The target is a sulfurtransferase of the TusA family. The site is a largely helical surface with an adjoining loop, where hydrophobic side chains lie among charged ones, most of them acidic.

Target sequence: MSDTRLEADVTVNAIGSSCPGPMMDLVGKAKDVDPGTVIRLQSSNEETEPDVSEWASESGNELVDVVDRGDHWDLYVRIDD

The binder is an antibody Fv, starting from: VH: QVQLVQSGAEVKKPGASVKVSCKASGYTSTRYEIHWVRQAPGQGLEWMGYISPDSGETKYAQNFQDRVTMTRDTSISTAYMELSRLRSDDTAVYYCARNGGFLYFSAMRYWGQGTTVTVSS VL: DIVMSQSPSSLSASVGDRVTITCKSSQSIYYSRSKSSFLAWYQQKPGKSPKLLIYWGDYRASGVPDRFSGSGSGTDFTLTISSLQPEDFATYYCQQDYSGITFGQGTKLEIK

Predicted structure:
């Protein structure tokens, strides 16, 4: 079962977007939010998780959790202070 | 650890061809592009083209389109760049480089050690 | 083709100096969806392969020291080294990948 204790401060809906759309939406949103913000990225593309993981590692942000909702994934990303 | 290891130095005469290899290790995905960039002595970096090992799809810089062929052998994780009808101004160090995935787009995260090709009469 | 013009072509500086190198693109390389410019910076020492420093205009690549930073957007970009170290004497290149791939001519940074 998913861990429902996580709360997102903002949601980015990229369901239905093909590669690289979900990542581009996340990067753009990350520039608009304050440090410490948790973004929930919604994607139906299986390539999104490895791409978010790589981006977070390289940029100093954190992929906190990935939750399978059946028809999409919710990726919780914390933006560095 | 991602590594790109290139074949050794080559000396060629004008009109010949050269084929440089680039063996990749430290990752298993074939979705990363392999780019080729050259650098003539004392000069800057010049992009030549790329190959996608997954599909075999290539894109060449206009200046090289008639003379370059990029191929790969996925069974040994190796990409190749062949430059034909060599001229003395093709003397350069030839690099292979891998992008960092679509996240970096075409920014070249990992580079081979370079292969010196000398073209002289 | 998008032309990338670097300046200066060379400069001399001392350890501890703040150094800035500029790069101008002949057209905008800003991508609105990601709110980033498709601009990378590389460091290259004599006889060595280039090393990626900065991607997407202002993201530092993993393992690159904090003294390196990228800034700018659209057409005007700056690489800053906040306190020059002995190992930073090298040639620096910018690169766009918005449309095709082109490099700047390079900026050689020498010890004074």

HC and LC mark the binder's heavy and light chains, each numbered sequentially rather than by an antibody scheme. All structures and binding outcomes here are computed, and none has been measured. Each mutant is built on and compared with the incumbent, the best design so far.

## LC Y31D

Consider LC Y31D, in CDR-L1. Does it raise, lower, or preserve predicted binding? It raises it, and the mutant becomes the incumbent. Tyrosine rests against target Met24, whereas aspartate hardly reaches it, so the local contacts do not explain the gain.

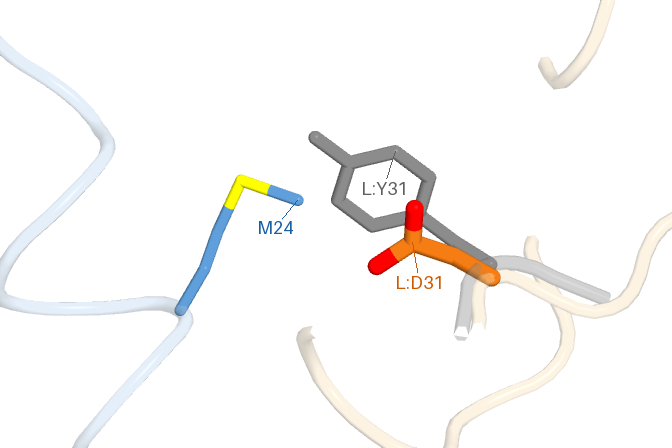
LC Y31D beside target Met24, with the old side chain gray, the new one orange and the target's residue blue. Throughout, dashed lines are the polar contacts of just the one model drawn; the description keeps to bonds found in a majority of the models.

## HC Y104F

How does HC Y104F, in CDR-H3, alter recognition of the target? Modelled recognition is about the same, so the incumbent stays. Tyrosine lies against target Cys19, Pro20 and Asp51, hydrogen-bonding to the last. Phenylalanine meets target Glu58 instead, and LC Trp56 picks up target Trp55, perhaps balancing the losses.

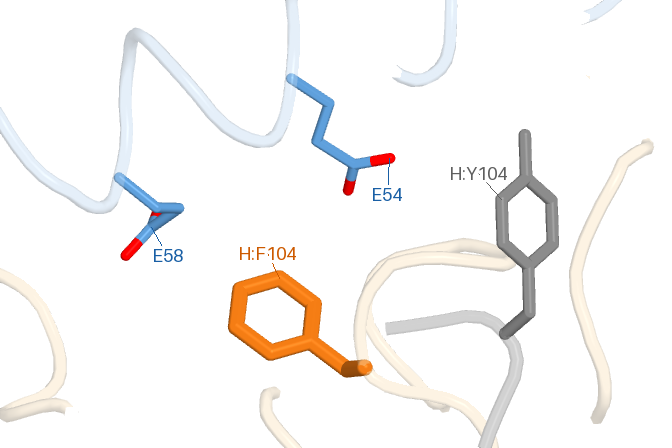
HC Y104F near target Glu54 and Glu58, with the old binder laid onto the new pose.

## LC R33G

Does LC R33G leave binding better or worse than the incumbent's? Worse, by prediction. This CDR-L1 arginine lies along target Gly21 and Met24 and forms a salt bridge with Asp25. Glycine only grazes target Met24 and Gly28, so the lost packing and charge pairing are the likely cost.

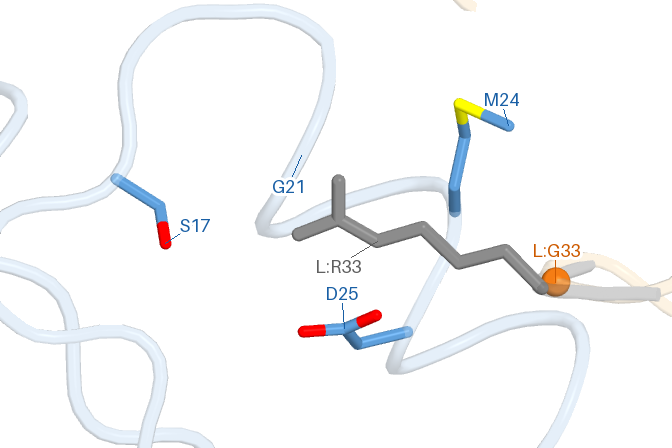
LC R33G with target Ser17, Gly21, Met24 and Asp25.

## LC K35W

Take LC K35W, in the same loop. Does predicted binding rise, fall, or hold? It falls. Tryptophan keeps lysine's contacts with target Gly28 and Asp32 and the backbone hydrogen bond to Lys31, and adds packing there. That apparently cannot replace the salt bridge to target Asp32.

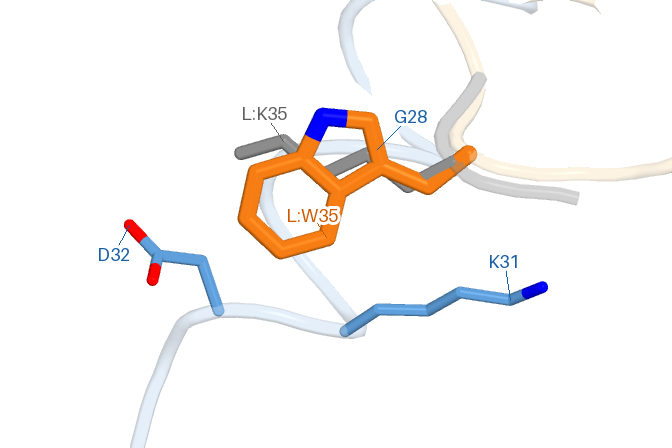
LC K35W with target Gly28, Lys31 and Asp32.

## HC F102Y/LC D31Y

What does HC F102Y/LC D31Y do to recognition? Predicted recognition worsens. The ring at HC 102, in CDR-H3, leaves target Asp51, Glu54, Trp55 and Glu58 for Cys19 and Pro20. LC Tyr31 returns to target Met24, and HC Arg31 loses its salt bridge to target Glu47. Since the pair also undoes an earlier gain, we cannot blame HC F102Y alone.

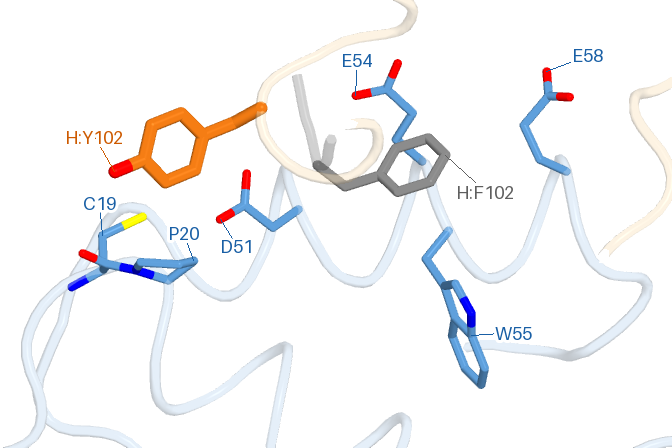
HC F102Y with target Cys19, Pro20, Asp51, Glu54, Trp55 and Glu58.

## HC Y104L/LC S62K

Tell me, is binding better or worse with HC Y104L/LC S62K? Neither: it is predicted to be about equal, and the incumbent stays. Leucine gives up tyrosine's hold on target Cys19, Pro20 and Asp51 and finds no lasting partner. In CDR-L2, serine's contact with target Glu58 becomes lysine's light brush with Ser57 and Glu58. The contacts do not show why these losses are tolerated.

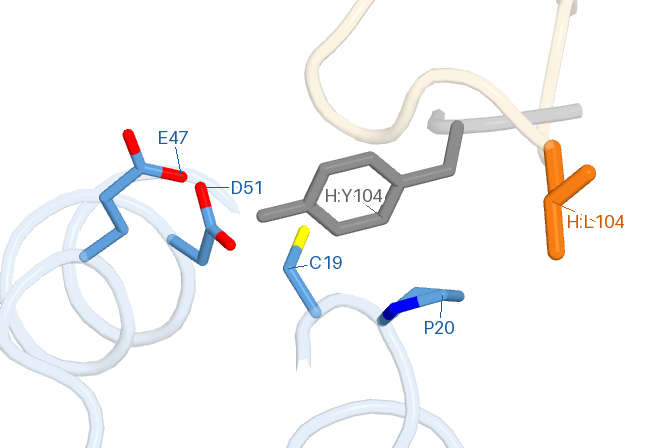
HC Y104L with target Cys19, Pro20, Glu47 and Asp51.

## LC R33F

Consider LC R33F. Does it raise, lower, or preserve computed binding? It lowers it. Phenylalanine merely skims target Met24, Asp25 and Gly28, the salt bridge disappears, and LC Ser62 comes off target Glu58. With glycine also unfavorable, the position seems to need arginine's reach and charge more than bulk.

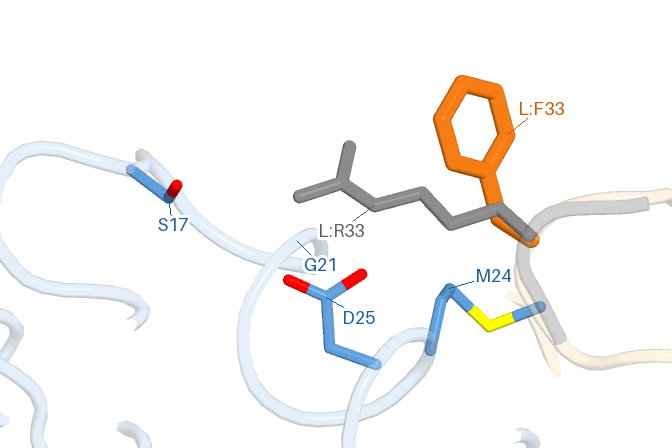
LC R33F with target Ser17, Gly21, Met24 and Asp25.

## HC R109K

How does HC R109K, in CDR-H3, alter recognition? It is essentially unchanged in the model, and arginine stays. Both residues form a salt bridge with target Glu58, and lysine also packs against it, while LC Ser62 ceases to. Either positive side chain appears to serve.

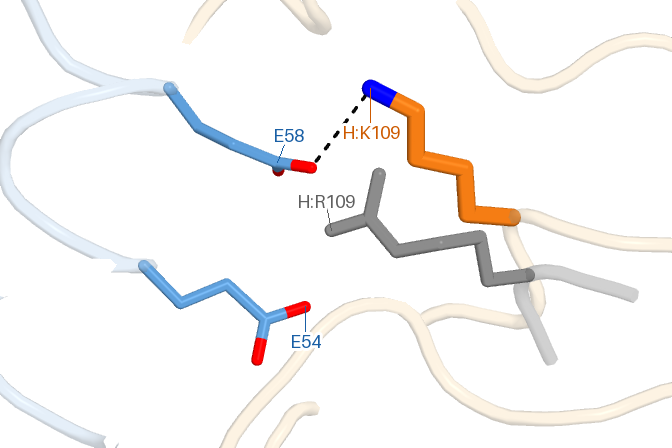
HC R109K with target Glu54 and Glu58.

## LC S36R

Is binding better or worse after LC S36R, in CDR-L1? It is predicted to be worse. Serine hydrogen-bonds to target Lys31. Arginine presses against target Val27 and Lys31, bringing two positive charges together, which probably repel. LC Trp56 takes over target Trp55 from LC Tyr59, and LC Ser62 loses target Glu58.

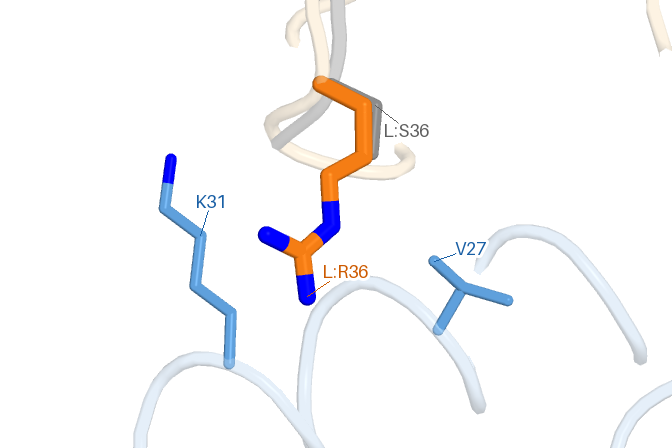
LC S36R with target Val27 and Lys31.

## LC S34Y

Now take LC S34Y, in the same loop. Does predicted binding rise, fall, or hold? It falls sharply. Serine nestles against target Met24 and Val27, its backbone hydrogen-bonded to that of Gly28. So close an approach may leave no room for a ring, but the mutant cannot be placed reliably on the target, so its contacts are unknown.

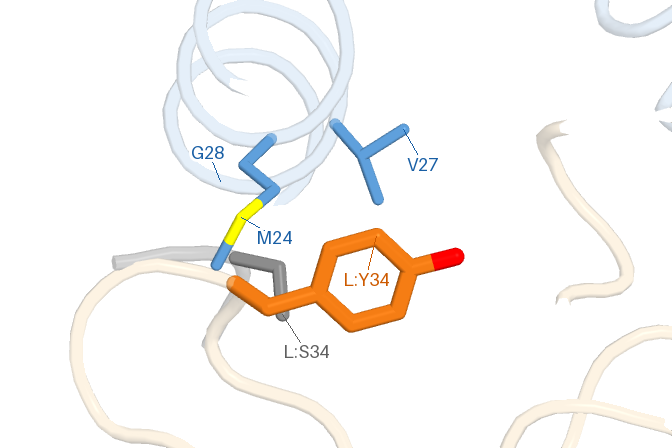
LC S34Y with target Met24, Val27 and Gly28.

## HC Y104F/LC S62Y

How does HC Y104F/LC S62Y change recognition? Predicted recognition improves, and both substitutions are carried forward. HC Phe104 retains only target Pro20, losing Cys19 and Asp51. LC Tyr62 keeps serine's contact with target Glu58 and adds a backbone hydrogen bond to it. HC Y104F alone made little difference, which points to LC Tyr62, whether by itself or in combination.

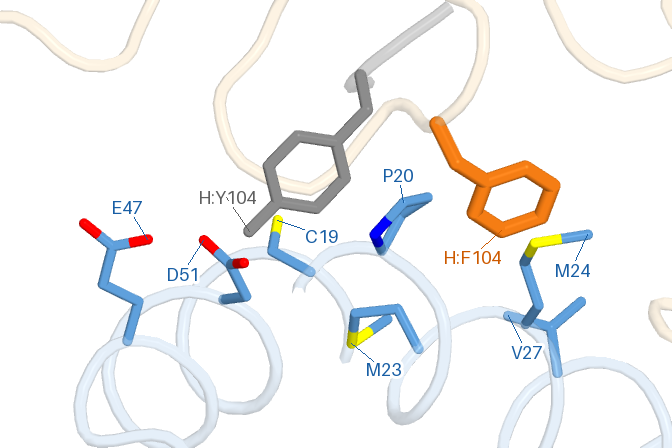
HC Y104F with target residues including Cys19, Pro20, Met23 and Asp51.

## HC S55D

Does HC S55D, in CDR-H2, leave binding better or worse than the incumbent's? Worse, in the prediction. Neither serine nor aspartate touches the target consistently, so direct contacts offer no explanation.

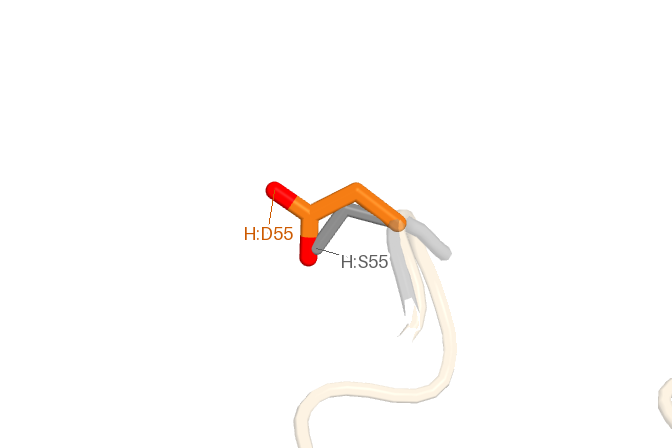
HC S55D, with the old binder laid onto the new pose and no target residue near enough to draw.

## HC R31K

Consider HC R31K, in CDR-H1. Does it raise, lower, or preserve expected binding? It lowers it greatly. Arginine forms salt bridges with target Glu47 and Asp51, while lysine keeps only Asp51. HC Tyr32 gains a hydrogen bond to target Glu54, but target Glu58 loses its hydrogen bond with LC Tyr55 and its packing with LC Tyr62. Arginine's broad guanidinium group probably spans the two acids in a way lysine's amine cannot.

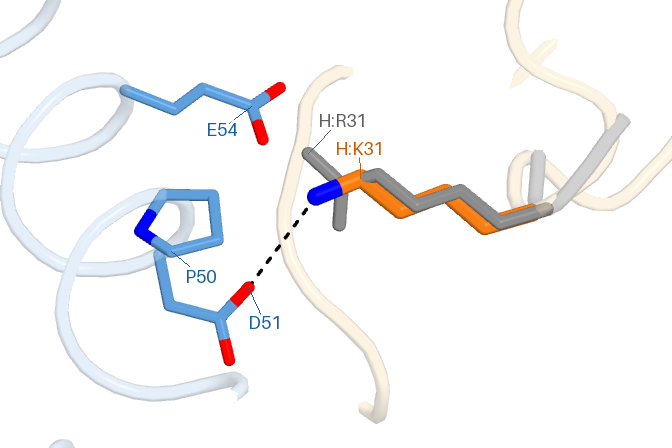
HC R31K near target Pro50, Asp51 and Glu54, with the old binder laid onto the new pose.

## HC F102H

What happens to recognition with HC F102H? It is predicted to become far worse. Phenylalanine sits against target Met23, Asp51, Glu54 and Trp55. Histidine contacts only Asp51, albeit with a hydrogen bond, and LC Tyr62 loses its backbone bond to target Glu58. A smaller, polar ring seems a poor match for the target's methionine and tryptophan.

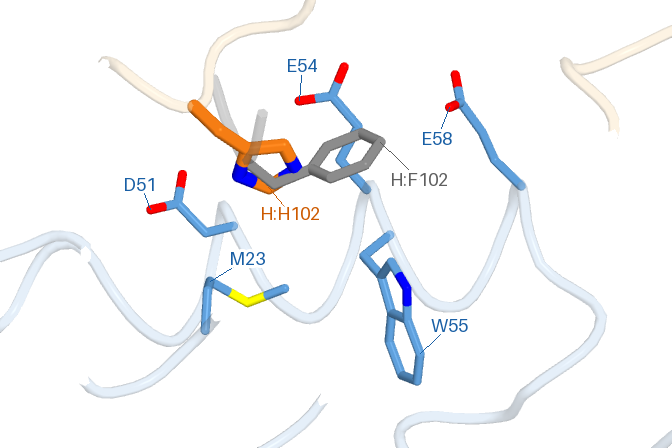
HC F102H with target Met23, Asp51, Glu54, Trp55 and Glu58.

## HC E33N/HC S55D

Tell me, is binding better or worse with HC E33N/HC S55D? Neither, by prediction, so the incumbent stays. These CDR-H1 and CDR-H2 positions make no stable target contact before or after. Since HC S55D alone was unfavorable, HC E33N appears to offset it, possibly by restoring the net charge.

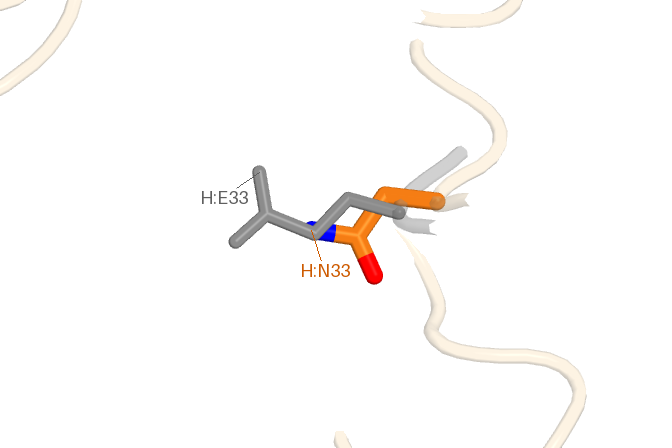
HC E33N, with no target residue close enough to draw.

## HC Y32D

Take HC Y32D, in CDR-H1. Does predicted binding rise, fall, or hold? It rises, giving a new incumbent. Neither residue has a steady partner on the target, but LC Phe38 now meets target Met24 and LC Tyr59 reaches target Val27. The benefit may be indirect, through a shift in how the Fv sits.

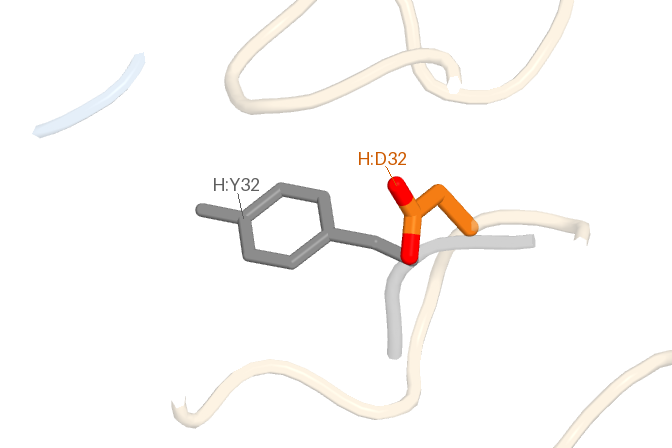
HC Y32D, with no target residue near enough to show.

## HC F102R

How does HC F102R alter recognition? Modelled recognition becomes much worse. Arginine lies along target Pro50, Asp51 and Glu54, giving up Met23 and Trp55 without forming a salt bridge. HC Arg31 also stops packing against target Glu47, and LC Phe38 against target Met24. As with histidine, lost hydrophobic contact is the likely cause.

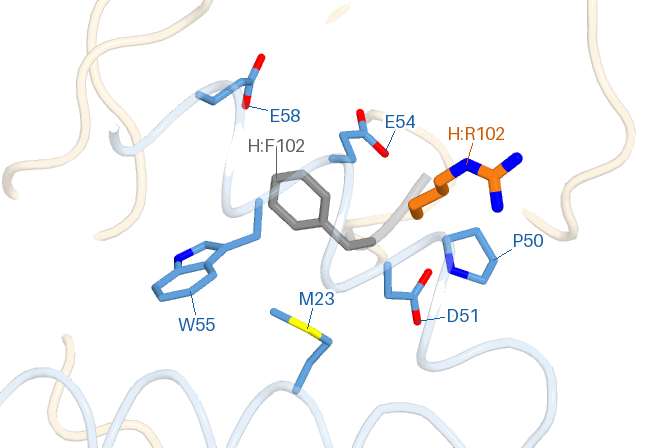
HC F102R with target Met23, Pro50, Asp51, Glu54, Trp55 and Glu58.

## LC Y62H

Does LC Y62H leave binding better or worse? Neither: predicted binding is about equal, and tyrosine stays. Histidine preserves both the packing and the backbone hydrogen bond with target Glu58, suggesting that either ring will do.

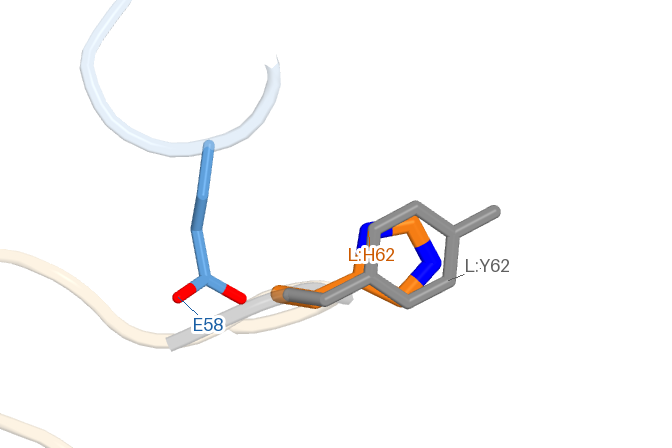
LC Y62H beside target Glu58.

## What the target wants

The best design overall carries HC Y32D/HC Y104F/LC Y31D/LC S62Y. It is predicted to bind far better than the starting design, with moderate confidence in the modelled interface.

Final sequence: VH: QVQLVQSGAEVKKPGASVKVSCKASGYTSTRDEIHWVRQAPGQGLEWMGYISPDSGETKYAQNFQDRVTMTRDTSISTAYMELSRLRSDDTAVYYCARNGGFLFFSAMRYWGQGTTVTVSS VL: DIVMSQSPSSLSASVGDRVTITCKSSQSIYDSRSKSSFLAWYQQKPGKSPKLLIYWGDYRAYGVPDRFSGSGSGTDFTLTISSLQPEDFATYYCQQDYSGITFGQGTKLEIK

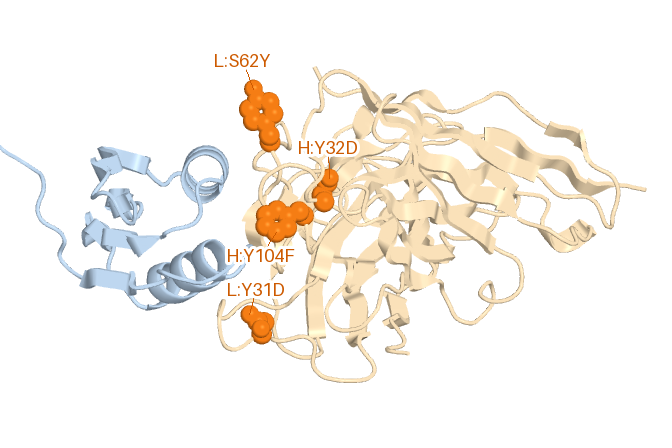
The final complex, with the target pale blue, the binder pale orange and the side chains that differ from the start as orange spheres.

The predictions favor hydrophobic contact flanked by matched charges. On the heavy chain, that means phenylalanine at HC 102 against target Met23 and Trp55, and arginine at HC 31 spanning target Glu47 and Asp51. On the light chain, they favor LC Arg33 and LC Lys35 paired with target Asp25 and Asp32, a small residue at LC 34 against the helix, and serine at LC 36 hydrogen-bonding to target Lys31.

There is more freedom around target Glu58, which accepts arginine or lysine at HC 109 and tyrosine or histidine at LC 62, and HC 104 also tolerates change. Aspartate is favored over tyrosine at LC 31 and HC 32 despite little or no direct contact, though adding one at HC 55 alone is unfavorable. The changes predicted to weaken binding are chiefly polar or charged replacements for HC Phe102, lysine at HC 31, bulk at LC 34, a positive charge beside target Lys31, and the loss of either CDR-L1 salt bridge.